Redesigning a minibinder for a flavin reductase family protein, one variant at a time

The target is a flavin reductase family protein from Hyphomicrobiales, and the binder is a 65-residue minibinder. The chosen site poses a mixed chemical problem. Its middle is nonpolar, with Ala95, Val96, Ala98 and Phe165 exposed to a partner, but charged residues surround it: Arg21, Lys100 and Arg163 are positive, while Asp17, Asp68, Asp91 and Asp92 are negative. A binder has to cover the greasy patch and also answer each charge along the rim. Both the structures and the binding outcomes described here were computed from modelled complexes, not measured in a laboratory.

Target sequence: MPAASPALSSVPVAFDDAPLRAAMAEMPSAVTVITGWNTDGSPAGSTLSAVSSLSLDPPLMLACFHRDSRTLGALGVGRGFLIHVLAAGQDDLAAVFAGKGDKFAQVAWEKGLLGMPQLPGCQTVIACEVAAHLPGGDHVIVTGAVRDISHDAVRGVMLYHRRAFHALPQPREA

Starting binder sequence: SLYSSSDAEKEEVVLKNLLKNAKSEEDLVDQVEYFLRSFGGGSSNPEILKEEVKEVVKWIEENLR

Co-folded model of the target and the binder:
Amino acid sequence: MPAASPALSSVPVAFDDAPLRAAMAEMPSAVTVITGWNTDGSPAGSTLSAVSSLSLDPPLMLACFHRDSRTLGALGVGRGFLIHVLAAGQDDLAAVFAGKGDKFAQVAWEKGLLGMPQLPGCQTVIACEVAAHLPGGDHVIVTGAVRDISHDAVRGVMLYHRRAFHALPQPREA
Amino acid sequence: SLYSSSDAEKEEVVLKNLLKNAKSEEDLVDQVEYFLRSFGGGSSNPEILKEEVKEVVKWIEENLR
């Protein structure tokens, strides 16, 4: 008769993620707001710092959402979305989209690139079509095929570093 | 604590917005939890996250009222 399987606890042992979170806070990043349309036609959006270029050929971006993010519901494969790279001084915009509530009632917006909800005054807007969802642990990696780009005349970008928003100074003309 | 008062101070602009939009004390807790799970870098451990939520709410009540 085979030995009974060990009755070891299957309850996961919590790991201490504090050192990792501290290290991640040291990595400066751009501050973005990603927007799209919910399936019911209402606008969706979230502030993210986990956004990066991925590929030039084909042209791809990636964005990492916590699996519980409400904005993921707007990001089905094949759907459009915008990545807004926030300009220096857009702290309030970042704050609105980092929380819950009626975000789009609090801010100016209009239909913009790809007909997506677009926020004004951002440094750069990258319009994407969702290419894939990939597993990323407690996050989902969303890849976006780049379809259009708008560069704003506003100079200077917002940075996120050590859990704080900073303005990257506009360099003087060299 | 794992999410200290100095961390909350750095993110004050976000925490003011959460407080502004909260419809009740219960909604404020929900707003803070959502923020920590989505952007704010809260712990993936549910027990630690609950402690972090309490610390942030305490900071809000003490500093932003």

The starting binder was the first template. Its helix 1 lay over the nonpolar patch, with Val13 and Val14 against the target's Phe165. Helix 2 faced the target's Lys100, and Glu52 on helix 3 paired with the target's Arg21. Each variant below was compared with the template of its moment, and replaced it only if it was predicted to be better.

The first variant carried the mutation Gln31→Glu, on helix 2. Gln31 had packed against the target's Lys100 and hydrogen-bonded to that residue's backbone. The mutation is predicted to be tolerated, with no real change in binding, so the template stayed as it was. Glu31 kept both contacts. The added negative charge sat near a positive lysine, yet no salt bridge appeared in the model, which may be why nothing was gained.

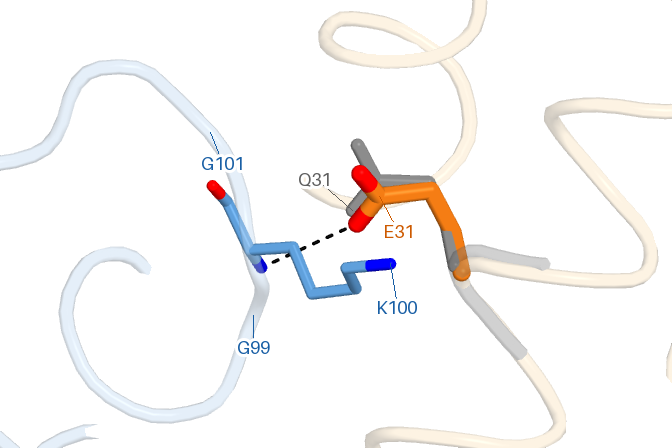
Close-up of Gln31→Glu near the target's Gly99, Lys100 and Gly101, with the old side chain in gray, the new one in orange and the target's residues in blue. Here and below, any dashes link polar atoms that lie close in one sampled model; the text counts only contacts that most of the models share.

Next came Glu52→Arg, on helix 3. Glu52 had formed a salt bridge with the target's Arg21. The mutation is predicted to be severely damaging, and the template was kept. The model gave no trustworthy placement for Arg52, so its contacts cannot be read. The likely reason is charge: an attractive pair was replaced by two positive side chains.

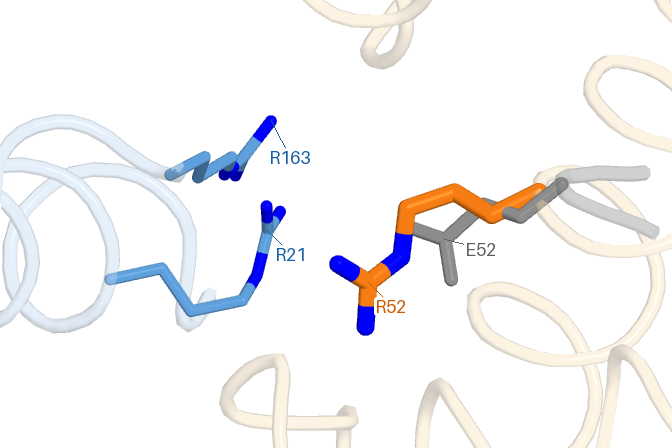
Close-up of Glu52→Arg with the target's Arg21 and Arg163.

The third variant tested Phe35→Tyr, on helix 2, where Phe35 had packed on the target's Ala98. This is predicted to be harmless, neither better nor worse, and the template did not change. Tyr35 still packed on Ala98. Elsewhere the binder's Tyr34 gained a hydrogen bond to the backbone of the target's Arg70, while Glu11 lost its hydrogen bond to the target's Tyr160. The aromatic ring common to both residues probably preserved the main contact.

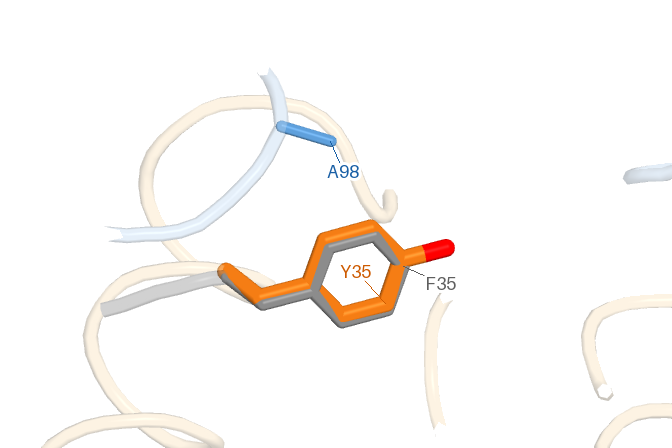
Close-up of Phe35→Tyr against the target's Ala98.

Position 31 was then revisited with Gln31→Tyr, again replacing a residue that packed on Lys100 and bonded to its backbone. The prediction was once more about level with the template, which stayed in place. Tyr31 gave up the hydrogen bond but still packed on Lys100, and Val14 and Leu18 of the binder picked up packing on the target's Ala98 and Gly99. Contact between the ring and the lysine side chain may have made up for the lost bond.

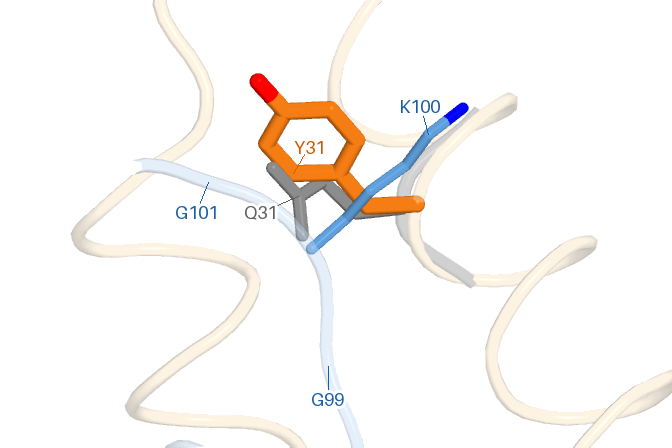
Close-up of Gln31→Tyr near the target's Gly99, Lys100 and Gly101.

The fifth variant lengthened a side chain on helix 1: Asn17→Gln. Asn17 had packed on the target's Ala95 and Val96. The mutation is predicted to be advantageous, and the variant became the new template, carrying Gln17 forward. Gln17 kept the packing and added a hydrogen bond to the target's Gln106; nearby, the binder's Asn21 gained one to the backbone of Lys100. The longer side chain, with the same amide group, probably allowed the extra reach.

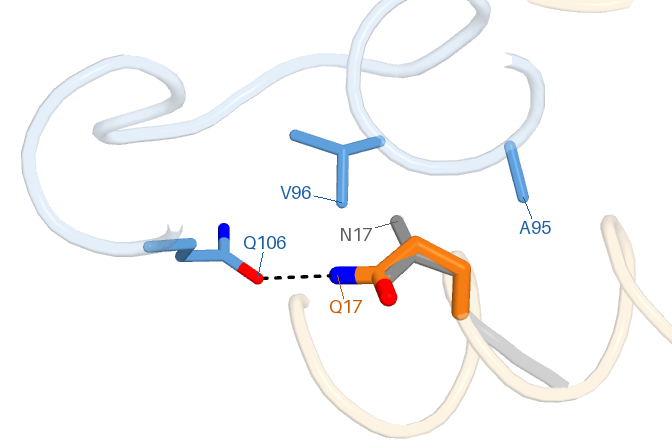
Close-up of Asn17→Gln with the target's Ala95, Val96 and Gln106.

Two loop mutations were then made together on that template: Ser38→Phe and Ser43→Lys. Ser38 had made only slight contact with the target's Ala98, whereas Ser43 had hydrogen-bonded to the target's Asp17. The pair is predicted to be severely harmful, and the template was retained. Phe38 packed on the target's His66 and Asp68. Lys43 lost the bond to Asp17 and lay against Arg21, a residue of like charge. That repulsion is a plausible contributor, but the two mutations were not tested apart, so the blame cannot be divided.

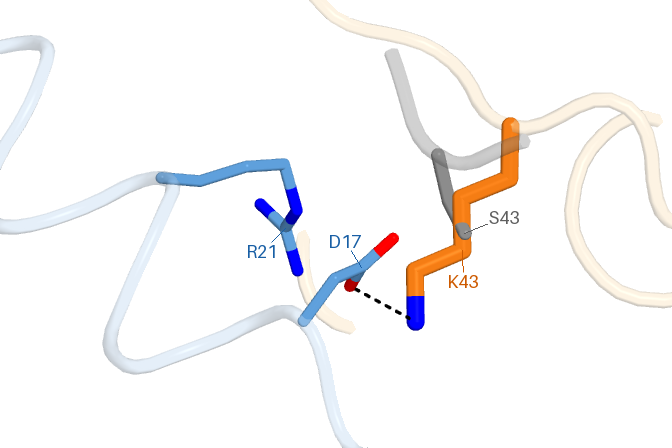
Close-up of Ser43→Lys, one of the two mutations, with the target's Asp17 and Arg21.

Another pair followed, on helix 1: Glu11→Leu and Val13→Ile. Glu11 had hydrogen-bonded to the target's Tyr160 and packed on Arg163; Val13 had packed on Asp91 and Phe165. Together they are predicted to be helpful, and both were carried forward in a new template beside Gln17. Leu11 gave up the bond to Tyr160 but packed on Arg163 and Phe165, and Ile13 spread over Asp91, Asp92, Ala95 and Phe165. The binder's Lys10 also gained contacts with Arg162 and Ala164. Greater nonpolar coverage is the likely benefit, though the share owed to each mutation is unknown.

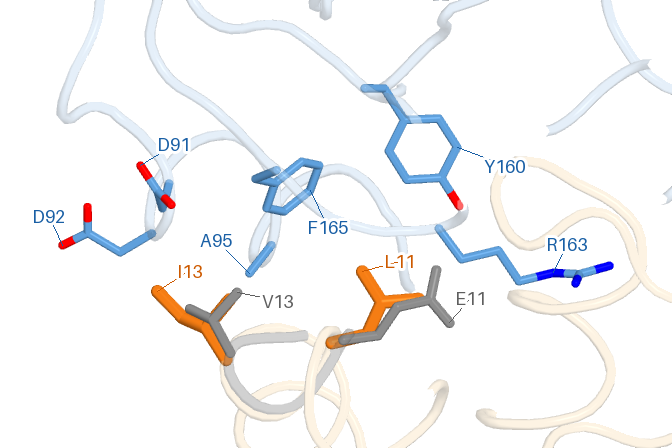
Close-up of Glu11→Leu and Val13→Ile with the target's Asp91, Asp92, Ala95, Tyr160, Arg163 and Phe165.

The eighth variant changed Tyr34→Leu, on helix 2. Tyr34 had packed on the target's Gly99 and Lys100 and hydrogen-bonded to the backbone of Arg70. The change is predicted to be damaging, and the template held. Leu34 still packed on Gly99 and Lys100 but could not replace the hydrogen bond, since its side chain has no polar group. That loss probably mattered more than a new salt bridge between the binder's Asp27 and Lys100.

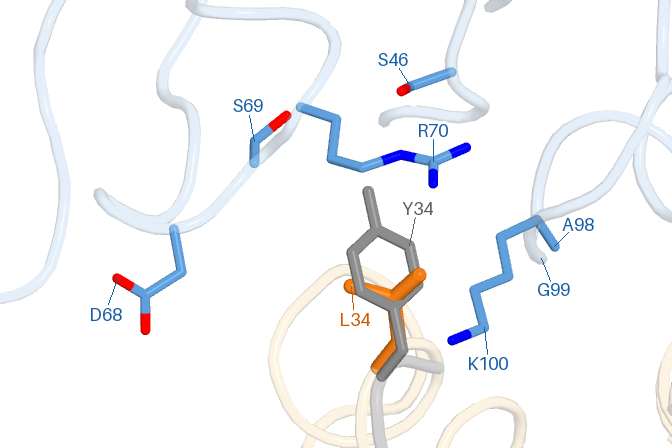
Close-up of Tyr34→Leu with the target's Arg70, Gly99 and Lys100 among the surrounding residues.

Gln31→Glu was now repeated on the improved template, where Gln31 still packed on Lys100 and bonded to its backbone. Again it is predicted to be harmless, without gain, and the template was unchanged. Glu31 preserved both contacts, while Asn21 of the binder exchanged its bond to Lys100 for packing on the target's Gly101. The retained contacts at position 31 fit the neutral result.

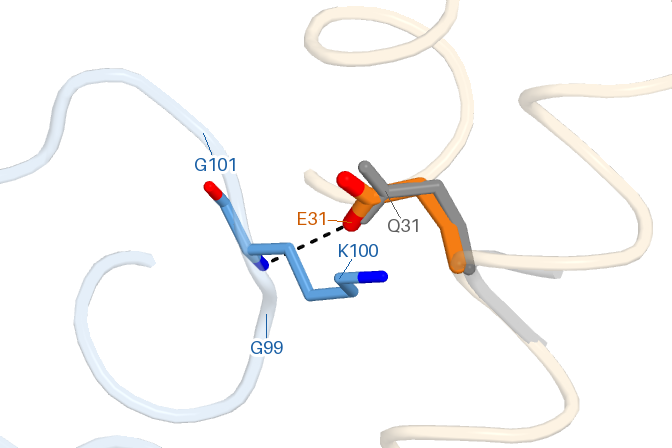
Close-up of Gln31→Glu in the newer template, with the target's Gly99, Lys100 and Gly101.

Ile48→Val, on helix 3, was a small trim at the edge of the interface, where Ile48 only grazed the target's Arg21. It is predicted to be tolerated, at the same level as the template, which remained. Val48 grazed Arg21 in the same way. Losing a little nonpolar bulk probably costs little where there is so little contact.

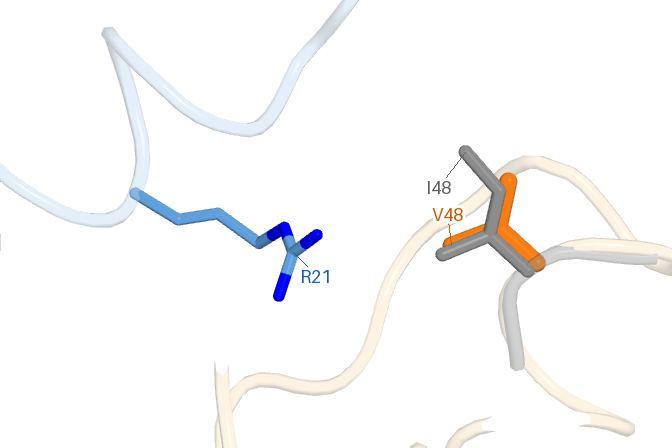
Close-up of Ile48→Val beside the target's Arg21.

The next variant paired Phe35→Tyr with Ser38→Met. Phe35 had packed on Ala98, and Ser38 had scarcely met that same target residue. The combination is predicted to be harmful, so neither mutation was kept. Tyr35 stayed on Ala98 and Met38 packed on His66, Asp68 and Ser69, but helix 1 lost contacts: Asp7 with Arg163, Lys10 with Arg162, and Ile13 with Ala95. The new packing may not have repaid those losses, and this pair alone does not show which mutation caused them.

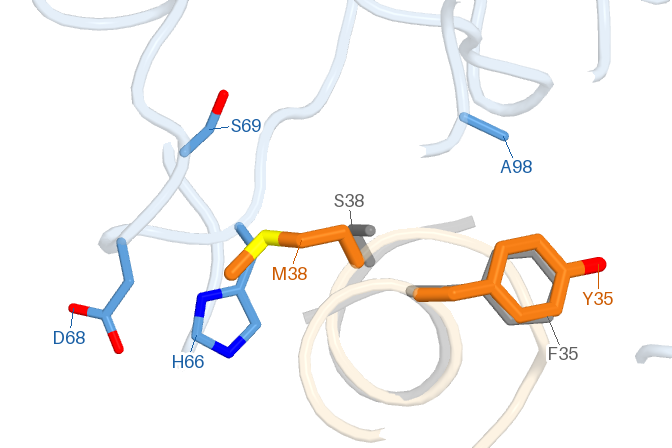
Close-up of Phe35→Tyr and Ser38→Met with the target's His66, Asp68, Ser69 and Ala98.

Ser1→Gly and Gln31→Glu were then combined. Ser1, in the loop at the start of the chain, had no steady contact with the target; Gln31 had its usual two with Lys100. The pair is predicted to be tolerated, about equal to the template, which stayed. Gly1 remained free of steady contact and Glu31 held on to Lys100 as before, so little changed where either mutation was made.

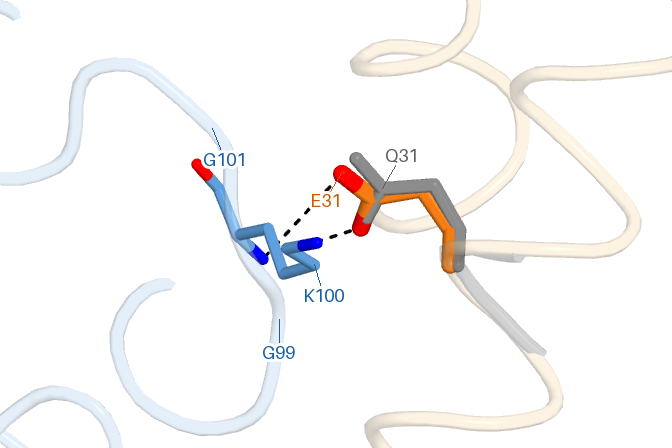
Close-up of Gln31→Glu, one of the two mutations, with the target's Gly99, Lys100 and Gly101.

Another double variant joined Asn21→Ser, on helix 1, with Gln31→Phe, on helix 2. Both original side chains had packed on Lys100 and hydrogen-bonded to its backbone. Together the mutations are predicted to be severely damaging, and the template was kept. Neither new residue could be placed with confidence, so there are no new contacts to interpret. Phe31 cannot hydrogen-bond through its side chain and Ser21 is shorter than asparagine, so weaker hold on Lys100 is one possible reason, with the two effects unseparated.

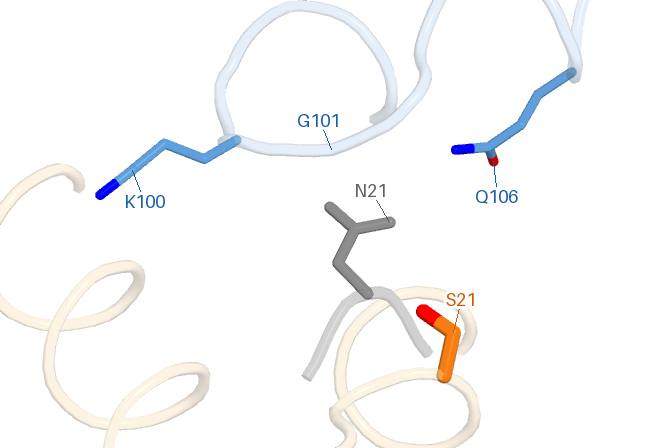
Close-up of Asn21→Ser, laid onto the earlier design's pose, with the target's Lys100, Gly101 and Gln106.

Phe35→Tyr then appeared alone on the newer template, where Phe35 packed on Ala98. This time it is predicted to be harmful, and the template did not change. Tyr35 kept its packing, but Lys10 lost its bond to the backbone of Arg162 and Leu11 its packing on Phe165. The contacts do not explain why a mutation that was neutral on the starting binder became costly here.

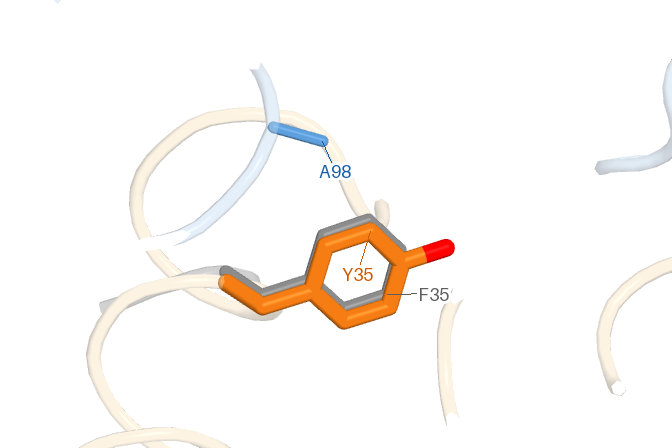
Close-up of Phe35→Tyr in the newer template, against the target's Ala98.

Two larger aromatic residues came next: Val14→Tyr, on helix 1, and Tyr34→Trp, on helix 2. Val14 had packed on Ala95 and Phe165; Tyr34 had packed on Gly99 and Lys100 and bonded to the backbone of Arg70. The pair is predicted to be severely harmful, and the template stood. Tyr14 added packing on Ala98, and Trp34 moved onto His66, Asp68, Ser69 and Lys100, losing Gly99 and the bond to Arg70. Contacts from Asp7, Leu11 and Ile13 also vanished. The added bulk may have disturbed the fit, but which residue did more is unknown.

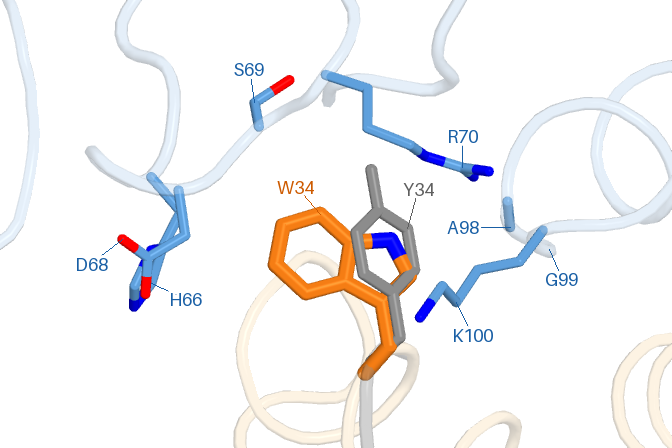
Close-up of Tyr34→Trp, one of the two mutations, with the target's His66, Asp68, Ser69, Arg70, Gly99 and Lys100 among the residues drawn.

The sixteenth variant combined Leu11→Phe, on helix 1, with Ser43→Leu, in the loop. Leu11 had packed on Arg163 and Phe165, and Ser43 had hydrogen-bonded to Asp17. The two are predicted to be severely damaging, and the template was not replaced. Phe11 kept Arg163 but lost Phe165, while Leu43 packed on the target's Met24 and lost the bond to Asp17. A nonpolar side chain cannot satisfy that aspartate, a likely part of the cost, though again the mutations were not separated.

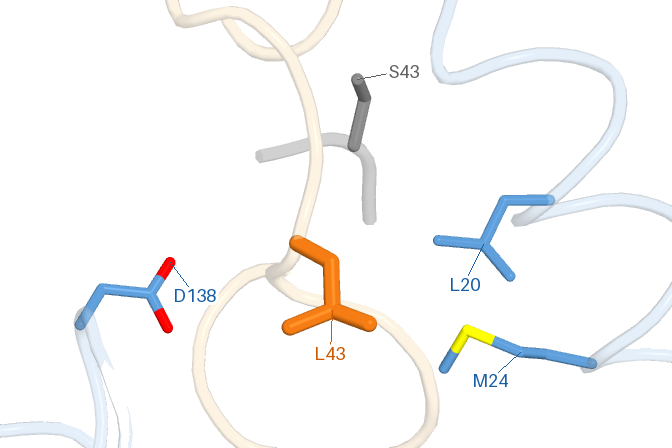
Close-up of Ser43→Leu, with the old binder laid onto the new pose, near the target's Leu20, Met24 and Asp138.

The best design overall was therefore the template set by the seventh variant: the starting binder with Glu11→Leu, Val13→Ile and Asn17→Gln. It is predicted to bind better than the starting design, and its modelled interface is confident.

Final binder sequence: SLYSSSDAEKLEIVLKQLLKNAKSEEDLVDQVEYFLRSFGGGSSNPEILKEEVKEVVKWIEENLR

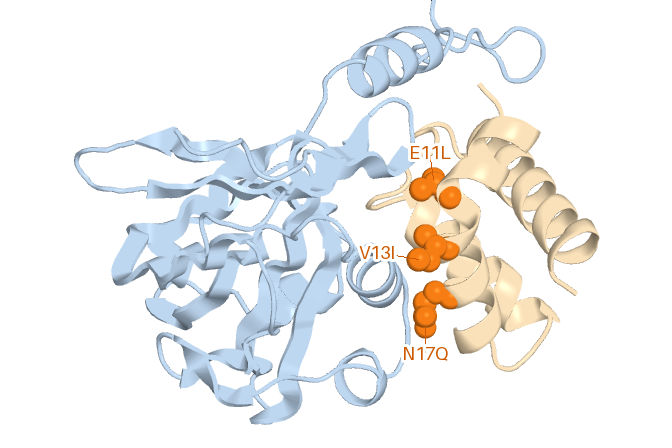
The whole final complex, with the target in pale blue, the binder in pale orange and the side chains that differ from the start shown as orange spheres.

What this target wants, according to the predictions, is a nonpolar helix 1 with well-placed polar ends. They favor leucine at 11 and isoleucine at 13 as a pair, over Phe165 and its neighbors, and glutamine at 17, which packs on Ala95 and Val96 while reaching Gln106. On helix 2, they favor tyrosine over leucine at 34, and phenylalanine at 35, where tyrosine was neutral at first but costly later. Position 31 is more forgiving: glutamine, glutamate and tyrosine scored alike, while phenylalanine was tried only in a failed pair. At the rim, a negative residue at 52 suits Arg21, and reversing its charge is the clearest thing to avoid. Serine at 43, which bonds to Asp17, looks worth keeping, since both variants that replaced it fared much worse, though each carried a second mutation. Bulky residues at 38 deserve caution for the same reason, with the same doubt.